The target is a bacterial LexA repressor DNA-binding domain-containing protein.

Target sequence: MDPLTEKQAACLQAIKTFHRIHGYAPSQSDLMRALGRNHKRSIQQTLAILKRKGAVDWAPGVARSIRAID

Starting nanobody, numbered sequentially along the chain: DVQLVESGGGLVQPGGSLRLSCAASGDSISTYVMGWYRQAPGKQRELVATIYSGGGTFYADSVKGRFTISRDNAKNTVYLQMNSLRPEDTAVYYCNAHKILYDSSYEDYWGQGTLVTVSS

The predicted pose of the binder on its target:
């Protein structure tokens, strides 16, 4: 897997942490709140990069389907 | 390692308020997800509130609107303001520092707990 930037790594950590603490997948709004981001586009861009790098996946159009890839 | 010490617990009447503090030492909490958990006698420990490193907060439904978690990274301290306390809030309250590392290992540190008793 290509190296992650600090921003990308923080997002991946937030996805994993949310799952562990709460027991379900975070929504994009949950990630915005957890990371202190004001715009969904920032999260969406980061998620797209993480998917391209093989770090996460999701089912298009399905809420709360984001998961970290081991 | 992070050492966590809770304080501020005590006896309070229903409807009262308390503010819990969690002082951290050994490392900065700025990159940790901080949380408050509670355990009542005979029950499992439950999540009360979390505050993420980016400032986002999440609460158990049973405490929403009554409790507020906050952090002060400069003081390396986390707080739980508890208002409108009820007898069912009686428990030992624990502070937690949690971080998942990129290799999927994790750090998890707990304080010793502080007792909150809500009784008339």
């Amino acid at each position: 897997m290509d190296p992650l930037t600090e921003k990308q790594a923080a997002c991946l950590q937030a996805i994993k942490t949310f799952h562990r603490i709460h027991g379900y997948a975070p929504s994009q709004s949950d990630l915005m709140r957890a990371l202190g981001r004001n715009h969904k586009r920032s999260i969406q861009q980061t998620l797209a990069i993480l998917k391209r790098k093989g770090a996460v996946d999701w089912a298009p159009g399905v809420a709360r389907s984001i998961r970290a890839i081991d | 390692d992070v050492q966590l010490v809770e304080s501020g617990g005590g006896l309070v009447q229903p409807g009262g308020s308390l503010r819990l503090s969690c002082a951290a030492s050994g490392d900065s909490i700025s990159t940790y997800v901080m949380g408050w958990y509670r355990q009542a006698p005979g029950k499992q420990r439950e999540l009360v509130a979390t505050i993420y490193s980016g400032g986002g907060t999440f609460y158990a439904d049973s405490v929403k609107g009554r409790f507020t978690i906050s952090r002060d990274n400069a003081k390396n301290t986390v707080y739980l303001q508890m208002n409108s306390l009820r007898p069912e809030d009686t428990a030992v309250y624990y502070c937690n520092a949690h971080k998942i590392l990129y290799d999927s290992s994790y750090e998890d540190y707990w304080g010793q707990g502080t007792l909150v008793t809500v009784s008339s």

Every structure here is predicted, and every binding outcome is computed from those models rather than measured.

## Variant 1: positions 50 and 52

Thr50Val and Tyr52Thr, both in the binder's CDR2, greatly reduce predicted binding. In the parent sequence, the best design so far, Tyr52 rests against target Thr17 and Ala34 and hydrogen-bonds to target His22, while Thr50 only grazes target Ile21 and His22. The variant cannot be placed reliably on the target. Threonine may be too short to replace the ring, although the valine could also contribute.

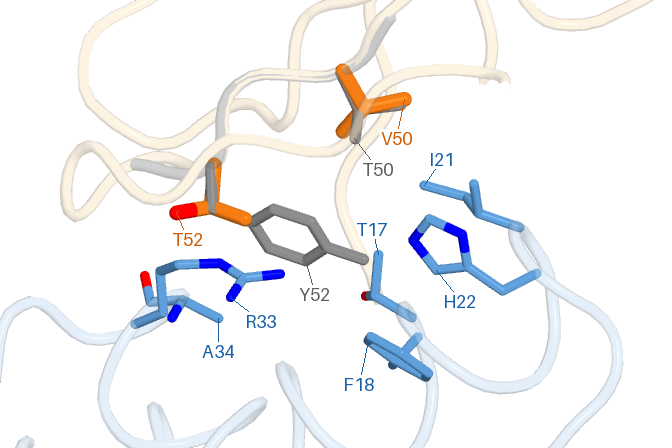
Tyr52Thr and Thr50Val are laid onto the parent's pose near target Thr17, Ile21, His22 and Ala34, with old side chains gray, new ones orange and target residues blue. The close-ups each come from a single predicted structure, whose polar contacts are dashed; the text goes by what most predictions agree on, which may be fewer bonds.

## Variant 2: positions 58 and 104

Phe58Asp with Ser104Asp is computed to be highly unfavorable. The parent's Phe58, in CDR2, lies against target Phe18, His22, Asp30, Arg33 and Ala34, and its Ser104, in CDR3, hydrogen-bonds to target Lys16. No dependable model of the new complex emerges. Aspartate at 58 plausibly sacrifices broad packing while bringing a negative charge near target Asp30, but its effect is not isolated.

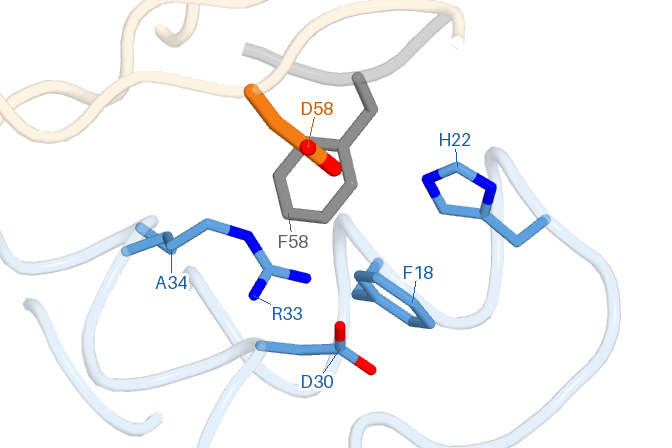
Phe58Asp is shown with target Phe18, His22, Asp30, Arg33 and Ala34.

## Variant 3: positions 56 and 102

Gly56Trp and Tyr102Ser are predicted to destabilize the complex severely. Before the edits, Gly56 in CDR2 forms a backbone-to-backbone hydrogen bond with target Arg33, and Tyr102 in CDR3 touches target Ala9. Afterwards the binder's placement is uncertain. Glycine lets backbones approach closely, so tryptophan may crowd this spot, while serine offers less packing surface than tyrosine.

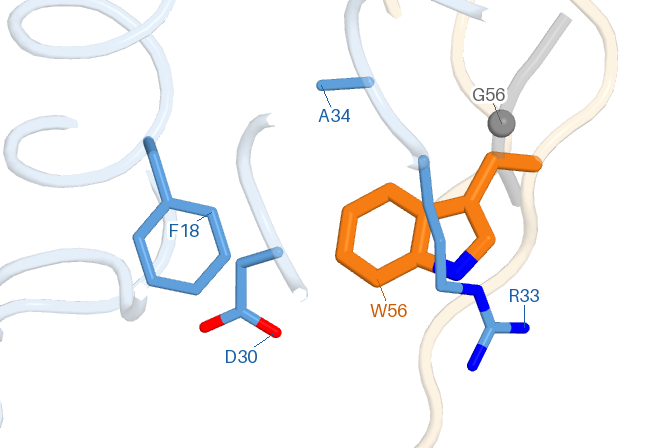
Gly56Trp appears beside target Phe18, Asp30, Arg33 and Ala34.

## Variant 4: positions 52 and 100

The predicted effect of Tyr52Ile with Ile100Leu is strongly negative. In the parent's CDR3, Ile100 leans on target Lys16 and Arg20 and makes a backbone hydrogen bond to target Gln13. The variant has no trustworthy bound arrangement. Both replacements are hydrophobic, which suggests that shape matters: isoleucine lacks the flat ring at 52, and leucine branches differently at 100.

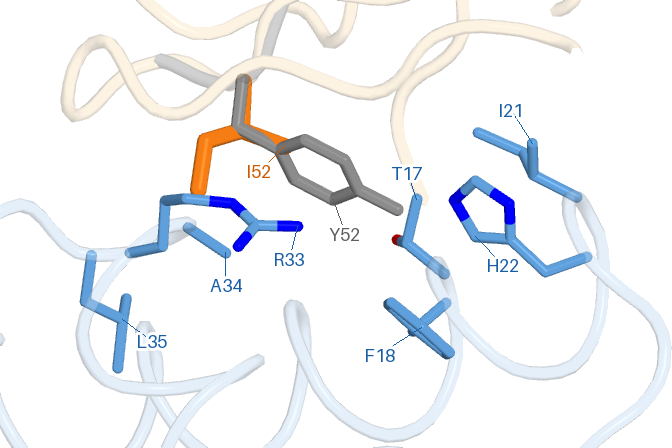
Tyr52Ile is laid onto the parent's pose among target Thr17, Phe18, His22 and Ala34.

## Variant 5: positions 52 and 54

Tyr52His and Gly54Pro are expected to reduce affinity sharply. The parent's Gly54 skims target Ala34, Leu35 and Gly36, next to the patch under Tyr52. The new contacts cannot be modelled with confidence. Histidine may be too small and polar for that patch, or proline may force an unsuitable bend in CDR2.

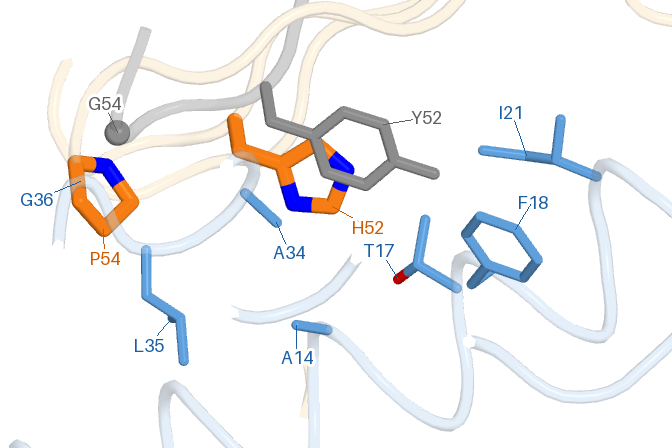
Tyr52His and Gly54Pro are drawn with target Thr17, Ala34, Leu35 and Gly36.

## Variant 6: positions 33 and 52

With Val33Thr and Tyr52Phe, predicted binding is greatly reduced. Val33, in the parent's CDR1, sits against target Thr17 and Ile21. Threonine puts a hydroxyl into this largely nonpolar contact, while phenylalanine removes the hydroxyl available for bonding to target His22. The variant finds no convincing position, and this pair alone cannot show which edit is responsible.

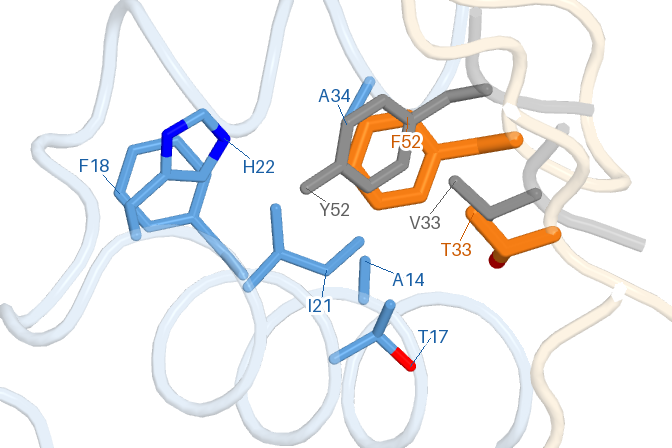
Tyr52Phe and Val33Thr are shown near target Thr17, Ile21, His22 and Ala34.

## Variant 7: positions 98 and 102

His98Leu and Tyr102Arg, both in CDR3, improve predicted binding. Leu98 keeps the histidine's contacts with target Arg20 and Ile21, and its nonpolar side chain may better suit the isoleucine and the arginine's carbon stem. Arg102 trades packing against target Ala9 for a backbone hydrogen bond to target Lys16. Either could supply the gain, and both enter the parent sequence.

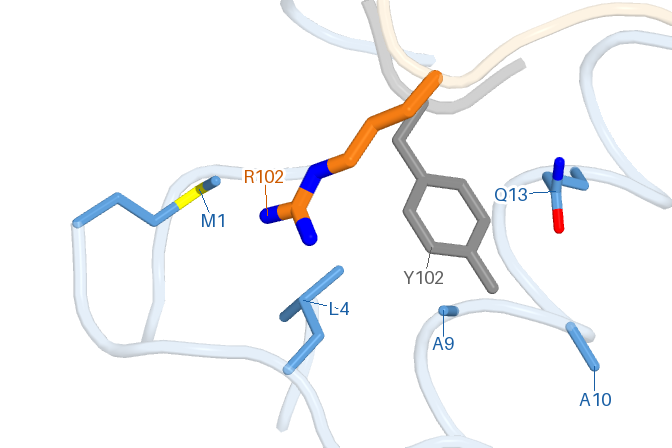
Tyr102Arg appears with target Met1, Leu4, Ala9 and Gln13.

## Variant 8: positions 52 and 54

Tyr52Phe with Gly54Ala is computed to be favorable, and both edits are kept. Phe52 loses the hydrogen bond to target His22 but still covers target Thr17, Phe18 and Ala34. Ala54 reaches target Leu35, where glycine has no steady contact, and binder Arg102 now touches target Ala9.

The hydroxyl at 52 therefore looks dispensable. This turns suspicion toward Val33Thr in variant 6, although the parent sequences differ.

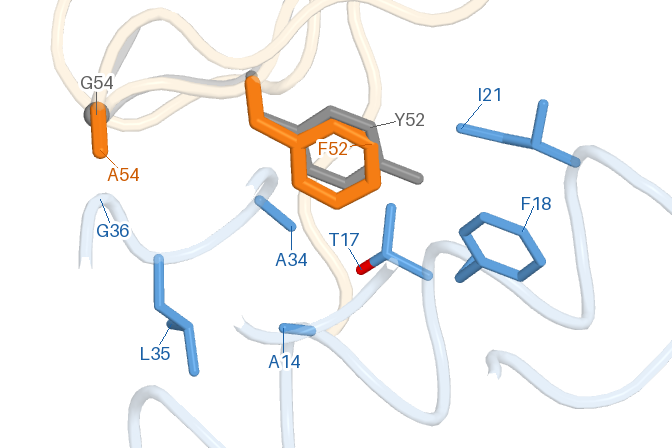
Tyr52Phe and Gly54Ala are drawn beside target Thr17, Phe18, Ala34 and Leu35.

## Variant 9: positions 53 and 106

Ser53Pro and Tyr106Glu are expected to enhance affinity, and they join the parent sequence. In CDR3, Glu106 preserves the tyrosine's packing against target Arg20 and replaces its hydrogen bond with a salt bridge. Charge pairing is an appealing explanation. Neither residue at binder position 53 contacts the target steadily, but proline could help indirectly by stiffening CDR2.

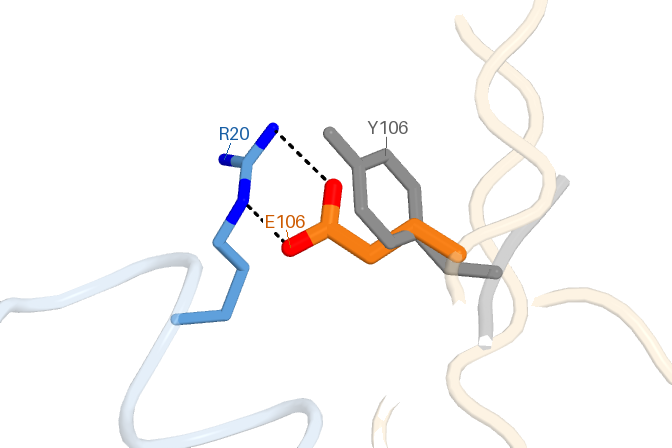
Tyr106Glu is shown with target Arg20.

## Variant 10: positions 58 and 106

Phe58Leu and Glu106Phe have a strongly negative predicted effect. Leu58 still meets target Phe18 and Arg33 but no longer Asp30 or Ala34. Phe106 spreads over target Lys16, Thr17 and Arg20, without the salt bridge.

Other binder residues change contacts too: Thr50 loses target Ile21, Phe52 loses target Phe18, and Ile100 shifts its packing from target Arg20 to Gln13. The added packing at 106 apparently cannot offset these losses.

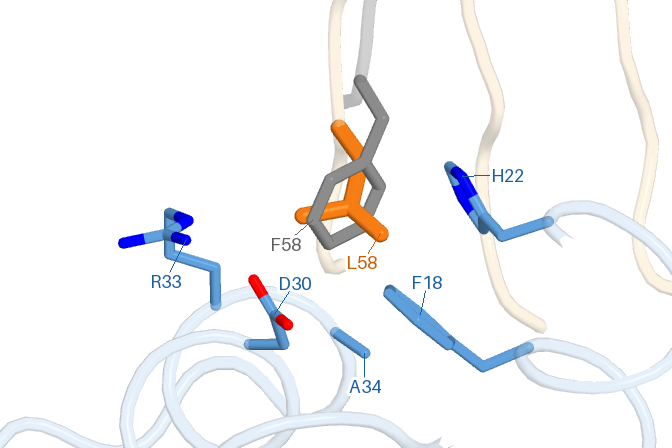
Phe58Leu appears among target Phe18, His22, Asp30, Arg33 and Ala34.

## Variant 11: positions 33 and 57

Val33Ile with Thr57Arg is predicted to destabilize the complex greatly. Ile33 keeps target Thr17 but exchanges target Ile21 for Gln13, and binder Phe52 parts from target Phe18. In CDR2, Arg57 makes a backbone hydrogen bond to target Arg33, which threonine only brushes, and binder Arg102 picks up target Leu4. Despite these additions, isoleucine's extra carbon may disturb a snug fit, though Arg57 could share the blame.

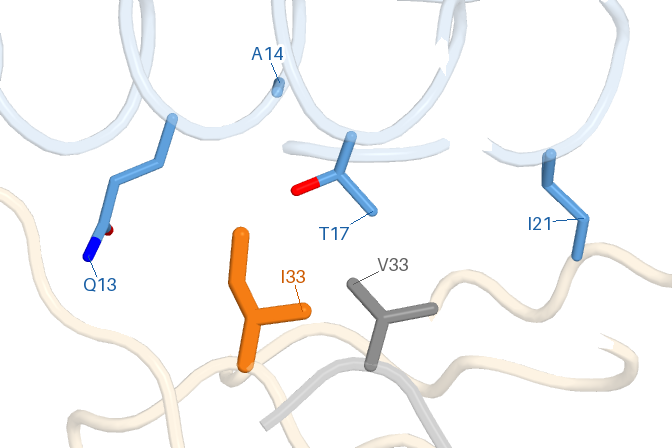
Val33Ile is drawn with target Gln13, Ala14, Thr17 and Ile21.

## Variant 12: positions 33 and 52

Val33Glu and Phe52His sharply reduce predicted binding. In the parent, Val33 and Phe52 together cover target Ala14, Thr17, Phe18, Ile21 and Ala34, a mostly nonpolar surface. The variant's orientation is unresolved. Burying a charge and a polar ring there would probably cost their interactions with water and return little.

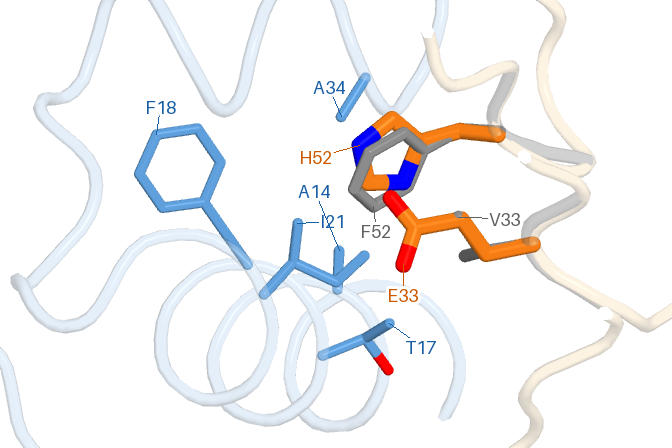
Phe52His and Val33Glu are laid onto the parent's pose near target Thr17, Phe18, Ile21 and Ala34.

## Variant 13: positions 50 and 101

Thr50Arg with Leu101Tyr is computed to be very unfavorable. The parent's Thr50 nestles against target Ile21, while its Leu101, in CDR3, only just reaches target Lys16. No reliable complex is predicted for the variant. A long, charged arginine may not fit beside Ile21, but an effect of the tyrosine cannot be excluded.

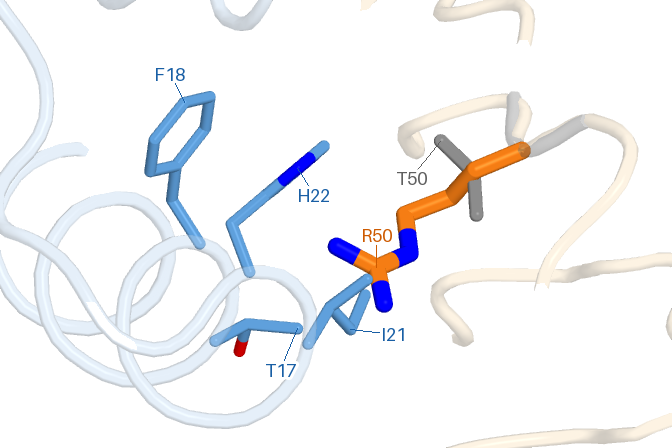
Thr50Arg is laid onto the parent's pose beside target Thr17, Phe18, Ile21 and His22.

## Variant 14: positions 56 and 102

Gly56Glu and Arg102His are expected to reduce affinity by a wide margin. In the parent, Gly56 lightly touches target Arg33 and Ala34, as Arg102 does target Leu4 and Lys16. The variant settles into no clear position, which such faint contacts do not explain. As in variant 3, glycine may be needed for the loop's shape, but both variants also alter position 102.

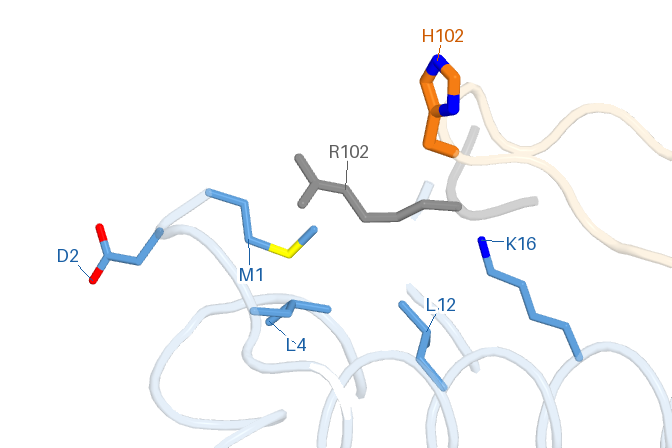
Arg102His is laid onto the parent's pose with target Met1, Asp2, Leu4, Leu12 and Lys16.

## Variant 15: positions 99 and 103

Lys99Arg and Asp103Ala, both in CDR3, are predicted to stabilize the complex and are carried forward. Their own contacts are marginal: Arg99 grazes target Gln13, as lysine does, and also Thr17, while Ala103 newly brushes target Lys16 and Asp70.

The clearer changes lie elsewhere. Binder Thr31 gains a backbone hydrogen bond to target Gln13, and binder Arg102 lies against target Leu4 and hydrogen-bonds to the backbone of target Asp2. The benefit may thus come from how the loops settle.

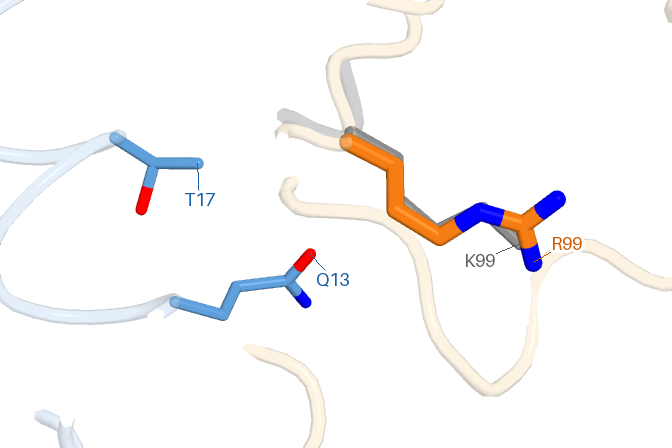
Lys99Arg is shown beside target Gln13 and Thr17.

## Variant 16: positions 50 and 102

For Thr50Met with Arg102Met, the predicted effect is strongly negative. Met50 keeps target Ile21 and adds His22. Met102 retains target Leu4 and Leu12 but loses target Met1 and the bond to the Asp2 backbone, which methionine's side chain cannot donate. Binder Ile100 also loses its backbone hydrogen bond to target Gln13. Lost polar anchoring, crowding at 50, or both could account for the result.

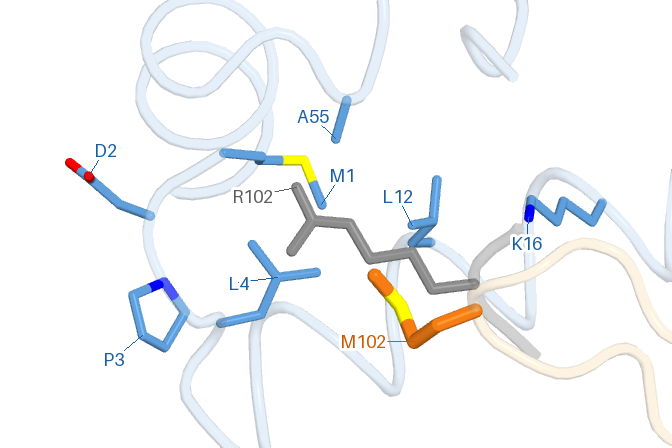
Arg102Met appears with target Met1, Asp2, Leu4 and Leu12.

## Variant 17: positions 101 and 106

Leu101Ala and Glu106Tyr reduce predicted binding, so the parent sequence stands. Ala101 lacks the backbone hydrogen bond that Leu101 now makes to target Lys16, and Tyr106 rests on target Arg20 without a salt bridge. Binder Ile100 moves its packing from target Arg20 to Gln13, and binder Arg102 lets go of target Met1 and Asp2. This fits a preference for glutamate at 106, though shortening Leu101 may also unsettle CDR3.

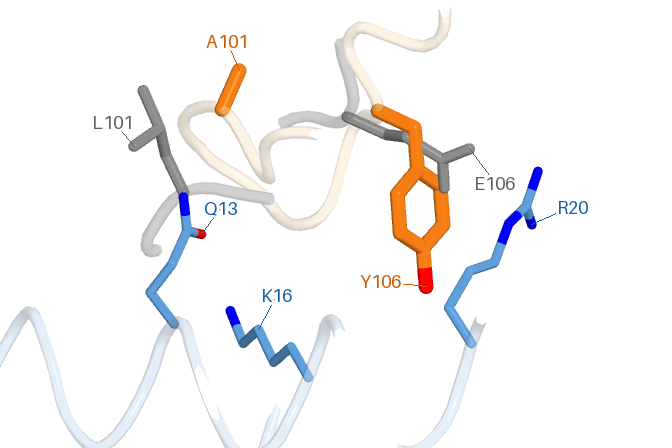
Glu106Tyr and Leu101Ala are drawn with target Gln13, Lys16 and Arg20.

## The resulting design

Variant 15 is the best design overall, with predicted binding greatly improved over the start. It carries Tyr52Phe, Ser53Pro, Gly54Ala, His98Leu, Lys99Arg, Tyr102Arg, Asp103Ala and Tyr106Glu.

Final sequence: DVQLVESGGGLVQPGGSLRLSCAASGDSISTYVMGWYRQAPGKQRELVATIFPAGGTFYADSVKGRFTISRDNAKNTVYLQMNSLRPEDTAVYYCNALRILRASSEEDYWGQGTLVTVSS

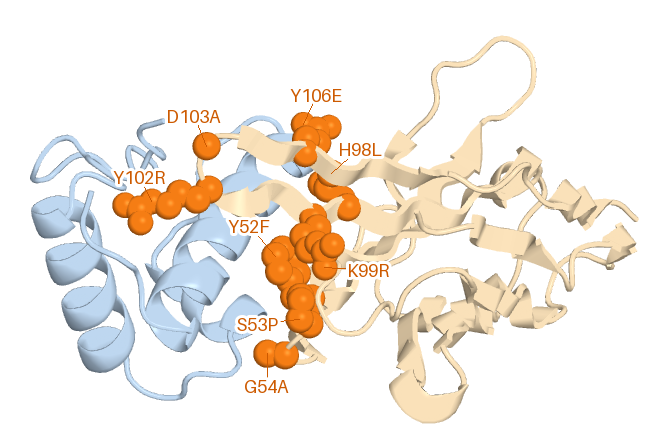
The whole final complex shows the target in pale blue and the binder in pale orange, with side chains that differ from the start as orange spheres.

## What this target wants

Because the edits come in pairs, preferences at single positions are inferences. The predictions favor closely fitted, mostly nonpolar side chains against the target's helices. Binder Phe52 and Phe58 set aromatic rings against target Phe18 and Ala34, and Ala54 meets target Leu35. The binder's compact Val33 and Thr50, with Leu98 and framework Leu47, cover target Thr17 and Ile21.

Around this core, the predictions favor specific polar partners. Binder Glu106 and Asp108 form salt bridges with target Arg20. Binder Thr31 and Ile100 make backbone hydrogen bonds to target Gln13, as Leu101 does to target Lys16, and Ile100 also packs along that helix. Binder Ser104 hydrogen-bonds to target Asp70, and Arg102 combines packing and hydrogen bonding at the target's N-terminus.

The predictions disfavor designs that lose the six-membered ring at binder position 52 or 58, make 33 larger or polar, or put long side chains at 50 or 56. They also argue against giving up arginine at 102 or the negative charge at 106, even when the replacement still packs against the target.